Edits to a minibinder against an Hpt domain-containing protein

The target is an Hpt domain-containing protein from Eubacterium.

Target sequence: MDILEGLGSIGIDLETVLQRFSNNAALLERFVLKFPKDETYDALKQAVADKDYERIEREAHTLKGTAANLGFDLLSERAAEMVEKVRRNDCADLEPVFEALSEEYGKIIAVIEGKG

Starting binder sequence: MPIARLEIVDVDRDDGGDFYFTVRVTRRIRDRDFSELVFIALAPSGEATIFGGRPADPYFALSARDRRRIRRFVASAAAALR

Computed backbone of the complex, before any changes:
């Protein structure tokens, strides 16, 4: 099973994201393989542990954009929820949203690195 | 919202001479920096294709000016690597 097929199996809409990458599966895969190297998730995890709300907003914002650009729409949605909660000063329930985000992130990483 | 900074965070090449850049695009919004990663394929011809930007979200929208700046940035970086 290739990486893109694995991503489809966890619910990523491959047809839509491939259209954005000129229907070039090799091109999409090349950028997807780089995703685990991005330090944003680890920075967000640390920011949540530190209750550093300004940093939570910045890192979740970055993850929202990067995930959307790669077609990781559920991950992007969880990151967007964190951004909105910080912006609304509604920070009491950030941890459950981060737990949901971490679960989706872990599924994506397991697919990508299972092929590595 | 104008781009405050562009940074190459990753680059590789294929056997055909194409470059594949990951660029951090940083904007200053309300005196704070916000970033995203944008992906660029640069052909040997100099043609650059940008994979990123979301027009409906002003934090991530890439204007025509933004896209021209990113293309020039990666073209310059590729020239330095050749």
């Amino acid at each position: 099973m290739d990486i893109l097929e694995g991503l489809g199996s966890i619910g990523i809409d491959l047809e839509t994201v491939l259209q954005r990458f000129s229907n070039n599966a090799a091109l999409l895969e090349r950028f997807v393989l780089k995703f685990p190297k991005d330090e944003t998730y680890d920075a967000l995890k640390q920011a949540v542990a530190d209750k550093d709300y300004e940093r939570i907003e910045r890192e979740a914002h970055t993850l929202k954009g990067t995930a959307a650009n790669l077609g990781f729409d559920l991950l992007s949605e969880r990151a967007a929820e964190m951004v909105e909660k910080v912006r609304r000063n509604d920070c009491a329930d950030l941890e459950p949203v981060f737990e949901a985000l971490s679960e989706e992130y872990g599924k994506i990483i397991a697919v990508i690195e299972g092929k590595g | 919202m104008p781009i405050a900074r562009l940074e190459i965070v990753d680059v590789d090449r294929d056997d055909g001479g194409d470059f594949y850049f990951t660029v951090r695009v940083t904007r200053r919004i309300r005196d704070r920096d916000f970033s995203e990663l944008v992906f660029i394929a640069l052909a040997p011809s100099g043609e650059a294709t940008i994979f990123g930007g979301r027009p409906a979200d002003p934090y991530f929208a890439l204007s025509a000016r933004d896209r021209r700046r990113i293309r020039r940035f990666v073209a310059s970086a590729a020239a330095a690597l050749r």

All structures and binding changes here come from a model's prediction of each variant's interface, not from measurement.

1. The edit F39→P, in strand 3 of the binder, is predicted to stabilize the complex relative to the starting design. Phenylalanine lies against target F31, N69 and L70, and the compact proline keeps F31 and N69 while giving up L70. Elsewhere, binder R54 gains a hydrogen bond to target N69 and loses a close approach to the like-charged target R20. The benefit may therefore come from how the surrounding chain settles. This candidate becomes the incumbent, the design on which further edits are made and against which they are judged.

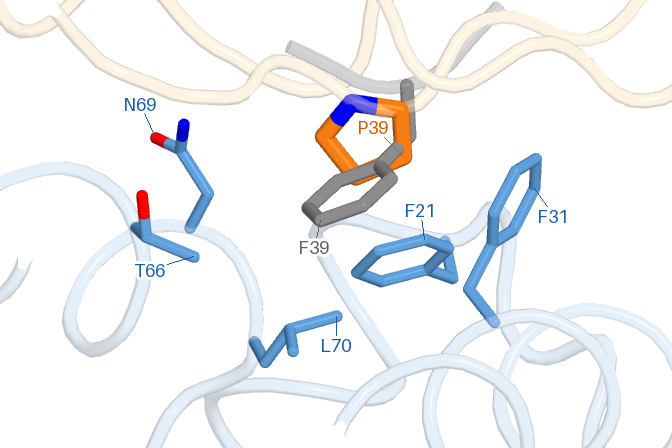
F39→P, with the old side chain in gray, the new one in orange, and target F21, F31, T66, N69 and L70 in blue. Dashes in these pictures mark polar contacts in a single prediction; some don't hold up in repeat predictions, and the text doesn't count them.

2. At the same position, P39→L is predicted to destabilize the complex. Leucine retains target F31 and reaches F21 and L70, but leaves N69. Binder E36 loses its hydrogen bond to target N69, and binder L37 loses its contact with target D38 and its backbone hydrogen bond to T66. Since both leucine and phenylalanine fare worse than proline, the seating of the strand seems to matter more than added hydrophobic contact. P39 stays.

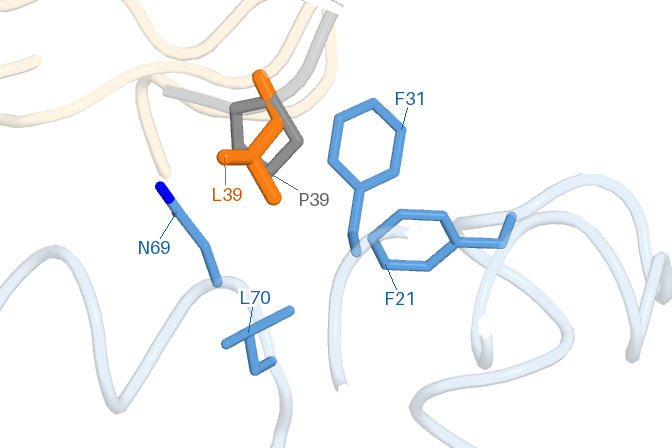
P39→L beside target F21, F31, N69 and L70.

3. With T22→I, in strand 2, predicted stability is about the same. Threonine only grazes target K34, whereas isoleucine rests against both F31 and K34. A nonpolar side chain suits an aromatic ring and the hydrocarbon stem of a lysine, yet the added contact brings no clear gain. The incumbent keeps T22.

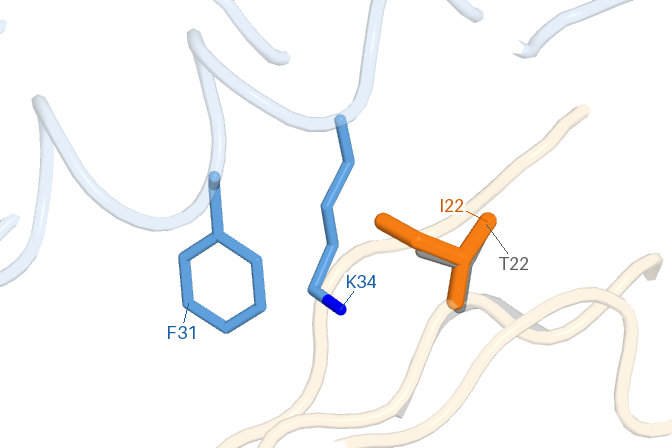
T22→I with target F31 and K34.

4. The candidate carrying R13→W, in strand 1, is predicted to be about as stable in the complex as the incumbent. A backbone hydrogen bond links binder R13 to target R30, and tryptophan replaces it with only a glancing contact. Neither that bond nor the positive charge appears essential, and the edit is not carried forward.

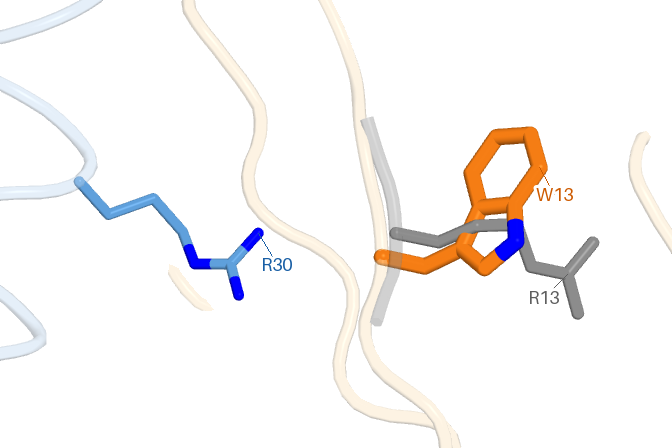
R13→W with target R30.

5. Reversing a charge in strand 3 with D33→K leaves predicted stability essentially unchanged. Aspartate and lysine both sit at the edge of contact with target R58. A lysine close to an arginine should be repelled, so the neutral result suggests that this position is too peripheral for its charge to count. D33 is retained.

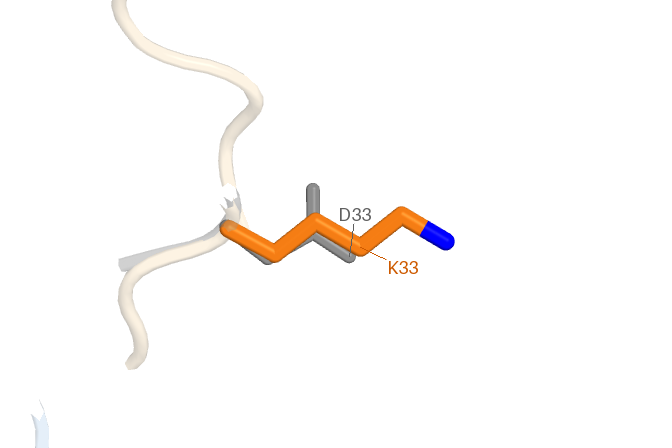
D33→K, with no target residue near enough to be drawn.

6. G53→Y, in the loop after strand 4, is predicted to stabilize the complex. Glycine makes only faint contact with target N69, and tyrosine just brushes R20 and N69. The clearer changes are elsewhere. Binder E36 leaves target G65 and N69 to lie against H61 and hydrogen-bond with it, binder D10 settles against target K34, and binder L37 loses target D38. Tyrosine may thus act indirectly, by shaping the loop or shifting the pose. This candidate, with P39 and Y53, becomes the incumbent.

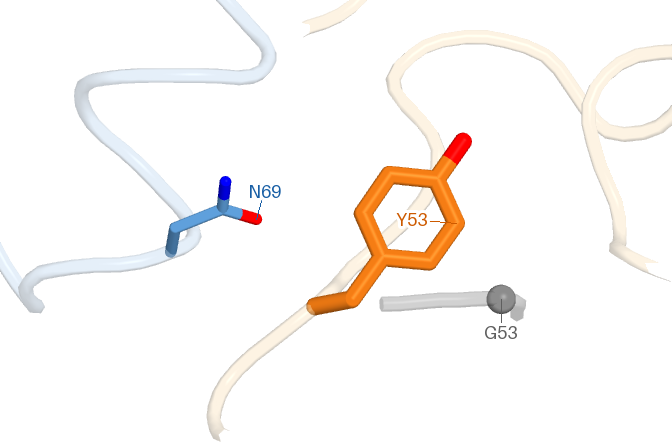
G53→Y near target N69, with the old binder superimposed on the new pose.

7. Enlarging an aromatic side chain in strand 3 with F34→W is predicted to destabilize the complex. Either ring lies against the helical target residues E57, R58 and H61. With tryptophan, however, binder E36 loses both its hydrogen bond and its packing with target H61. The bulkier indole finds no new partner and may disturb the arrangement around that histidine, so F34 stays.

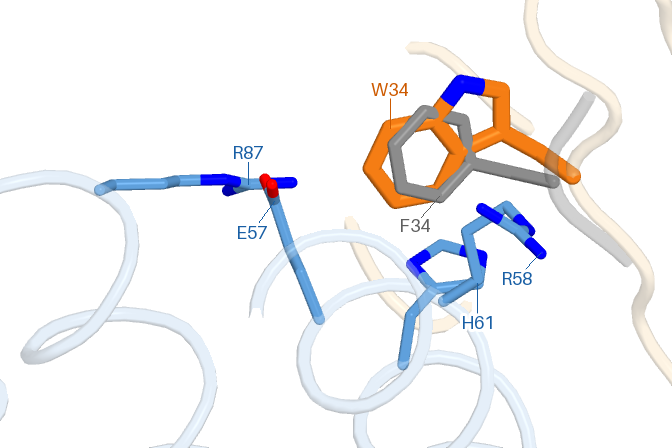
F34→W among target E57, R58, H61 and R87.

8. For I40→D, also in strand 3, the prediction is a strongly destabilized complex. Both residues make only marginal contact with target F31. Binder F51 gains contact with that ring, but the backbone hydrogen bond between binder Y20 and target K34 disappears, and binder P39 comes away from target N69. Aspartate is charged and favors strands much less than isoleucine does, so it plausibly weakens the sheet that presents these residues. The candidate is dropped.

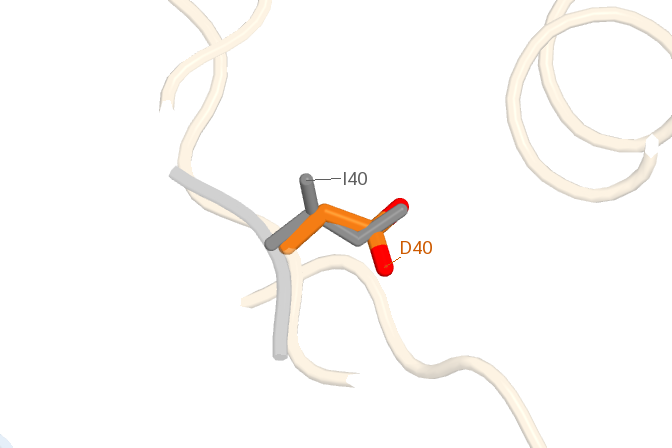
I40→D, with no target residue close enough to appear.

9. The edit I40→V is predicted to neither stabilize nor destabilize the complex appreciably. Valine, like isoleucine, scarcely reaches target F31. Binder P39 again loses target N69, so that loss alone is unlikely to explain the aspartate result. Position 40 appears to need a nonpolar, β-branched residue that supports the strand, with some latitude in size. The incumbent keeps I40.

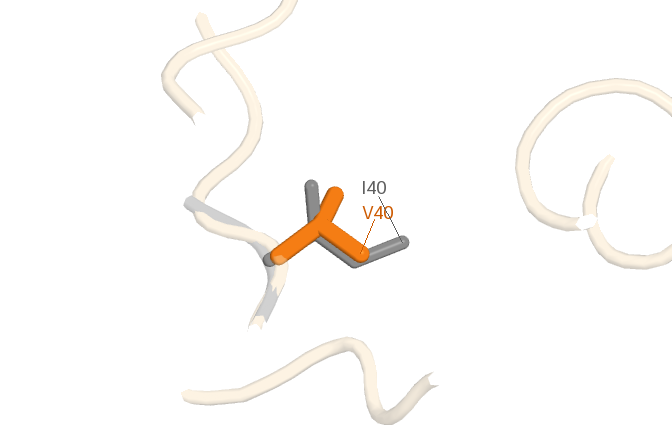
I40→V, with no target residue within drawing range.

10. In the loop after strand 4, G52→Q is predicted to destabilize the complex. Glycine is tied to target R20 by backbone hydrogen bonding, including a direct link between the main chains. Glutamine loses this and only skims target N69. Binder E36 also returns from target H61 to G65 and N69, while binder R32 loses target E54 and binder L37 regains target D38. Glycine may allow a backbone shape that a residue with a side chain adopts less easily, and it is kept.

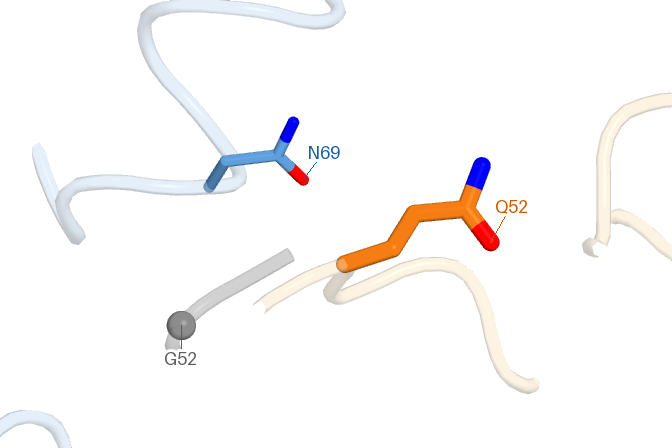
G52→Q near target N69, with the old binder overlaid on the new pose.

11. G52→M is predicted to destabilize the complex greatly. Methionine likewise trades the hydrogen bonding with target R20 for a light touch on N69. Binder E36 loses target H61, and binder L37 shifts its packing from target T66 to T62. A new backbone hydrogen bond between binder S35 and target H61 does not compensate, nor does contact between binder F51 and target F31. A nonpolar side chain seems no substitute for glycine either, and the incumbent stands.

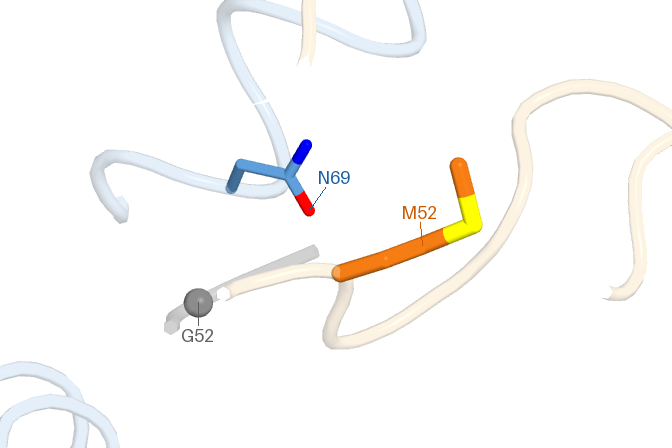
G52→M near target N69, with the old binder placed onto the new pose.

12. The candidate with G52→D is predicted to form a much less stable complex. Aspartate keeps the main-chain link to target R20 and lies against that residue, but loses glycine's other backbone bonding to it and forms no salt bridge. In strand 3, binder L37 moves from target T66 to T62 and loses its backbone hydrogen bond with N69, and binder P39 also leaves target N69. Keeping the link to R20 is evidently not enough. Every replacement at 52 alters strand 3 contacts, which suggests that a side chain here disturbs the wider fit. G52 remains.

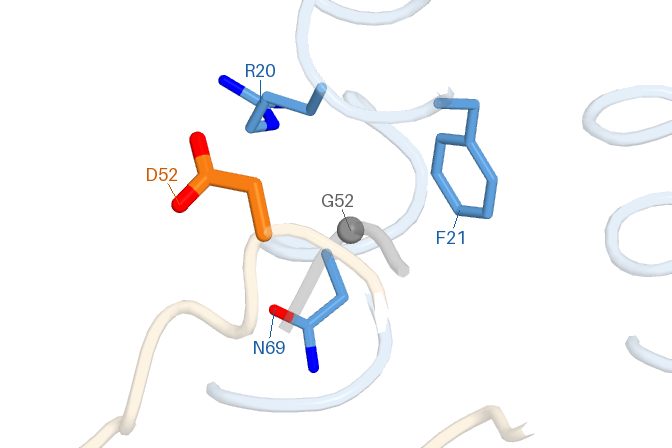
G52→D with target R20, F21 and N69.

13. At the next loop position, Y53→S is predicted to destabilize the complex sharply. Serine keeps tyrosine's slight contact with target N69 but no longer reaches R20. Binder E36 loses target H61 and binder L37 loses target T66, although binder F51 gains target F31. So large a penalty for so little direct contact supports the idea that the ring helps to set the pose. Y53 is retained.

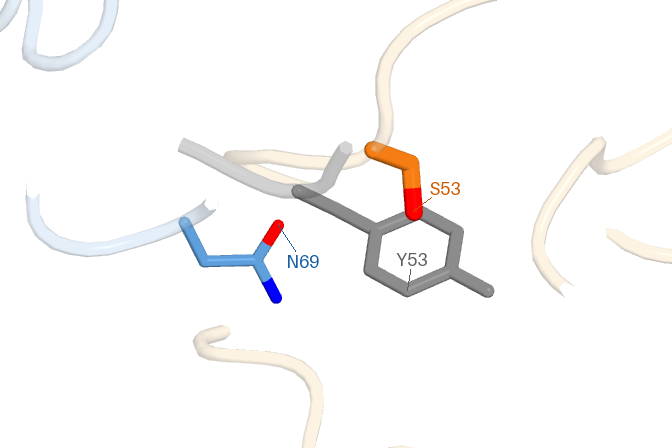
Y53→S with target N69.

14. With Y53→N, the predicted result is a large destabilization. Asparagine exchanges tyrosine's faint contacts for a backbone hydrogen bond with target N69. Meanwhile binder G52 loses its main-chain bond to target R20, and binder L37 and P39 lose their packing against target T66 and N69, respectively. As with serine, a small polar residue seems unable to maintain the surrounding interface, and the edit is discarded.

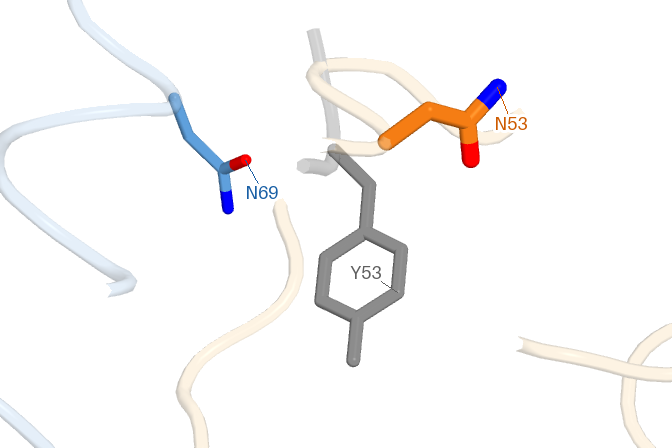
Y53→N with target N69.

15. Further along the loop, F60→L is predicted to destabilize the complex strongly. In the incumbent, phenylalanine rests on target H61, which leucine hardly reaches. Binder D57 gains a hydrogen bond to that histidine, but binder E36 loses its hold on it, and binder L37 loses target T66. A flat aromatic ring probably fits against the imidazole in a way that the shorter, branched leucine cannot. F60 stays.

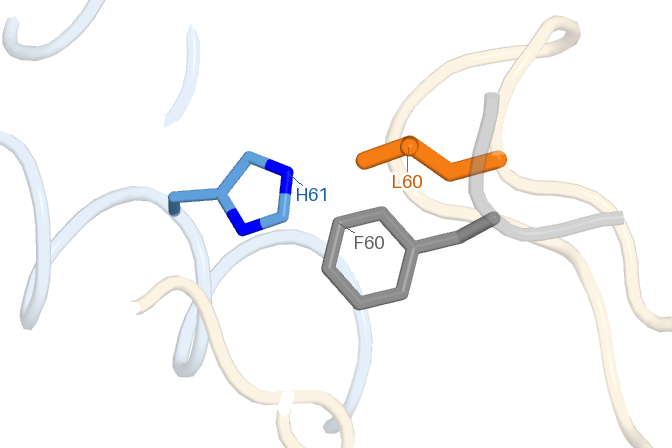
F60→L with target H61.

16. Removing a hydroxyl with Y53→F leaves predicted stability about level with the incumbent. Phenylalanine makes the same light contacts with target R20 and N69, and the loss of a salt bridge between binder D57 and target R87 has little apparent cost. Set beside glycine, serine and asparagine, this result points to the ring as the useful part of tyrosine. The incumbent keeps Y53.

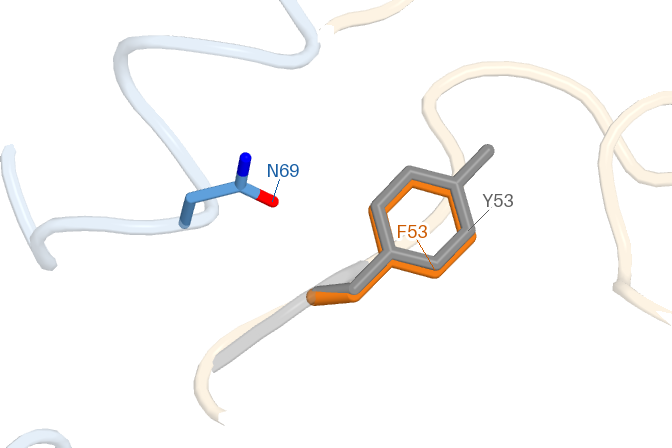
Y53→F with target N69.

The best design is candidate 6, which carries F39→P/G53→Y and is predicted to form a far more stable complex than the starting binder, with a confidently modelled interface.

Final binder sequence: MPIARLEIVDVDRDDGGDFYFTVRVTRRIRDRDFSELVPIALAPSGEATIFGYRPADPYFALSARDRRRIRRFVASAAAALR

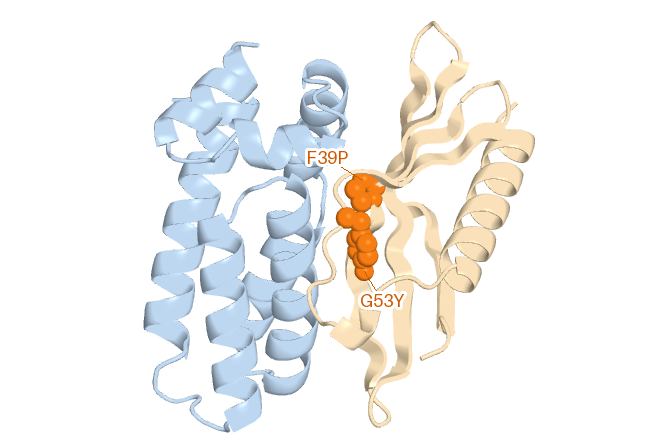
The whole final complex, with the target in pale blue, the binder in pale orange and the side chains from F39→P/G53→Y as orange spheres.

The predictions favor a binder that lays its strands and an adjoining loop across the target's helices. Binder Y20, P39 and F51 together cover the hydrophobic patch of target F21, L27 and F31, while binder S35 and L37 are linked by backbone hydrogen bonds to target T62 and N69. Complementary charges surround these contacts: binder D10 and D12 pair with the basic cluster of target R30, K34 and K37, binder R32 with target E57, and binder R54 with target D73. Apart from P39, these binder residues are untested by edits, so their roles rest on the modelled structure alone.

Among the tested positions, the predictions favor proline at 39, isoleucine or valine at 40, glycine at 52, and tyrosine or phenylalanine at 53. Around target H61 they favor phenylalanine at both 34 and 60, alongside the hydrogen bond from binder E36. They disfavor larger hydrophobic residues at 39, tryptophan at 34, aspartate at 40, a side chain at 52, small residues at 53 and leucine at 60, while the edits tried at 13, 22 and 33 make little difference. Against this target, predicted stability seems to depend more on keeping strand 3 and the loop seated together than on adding contacts at the edited residue.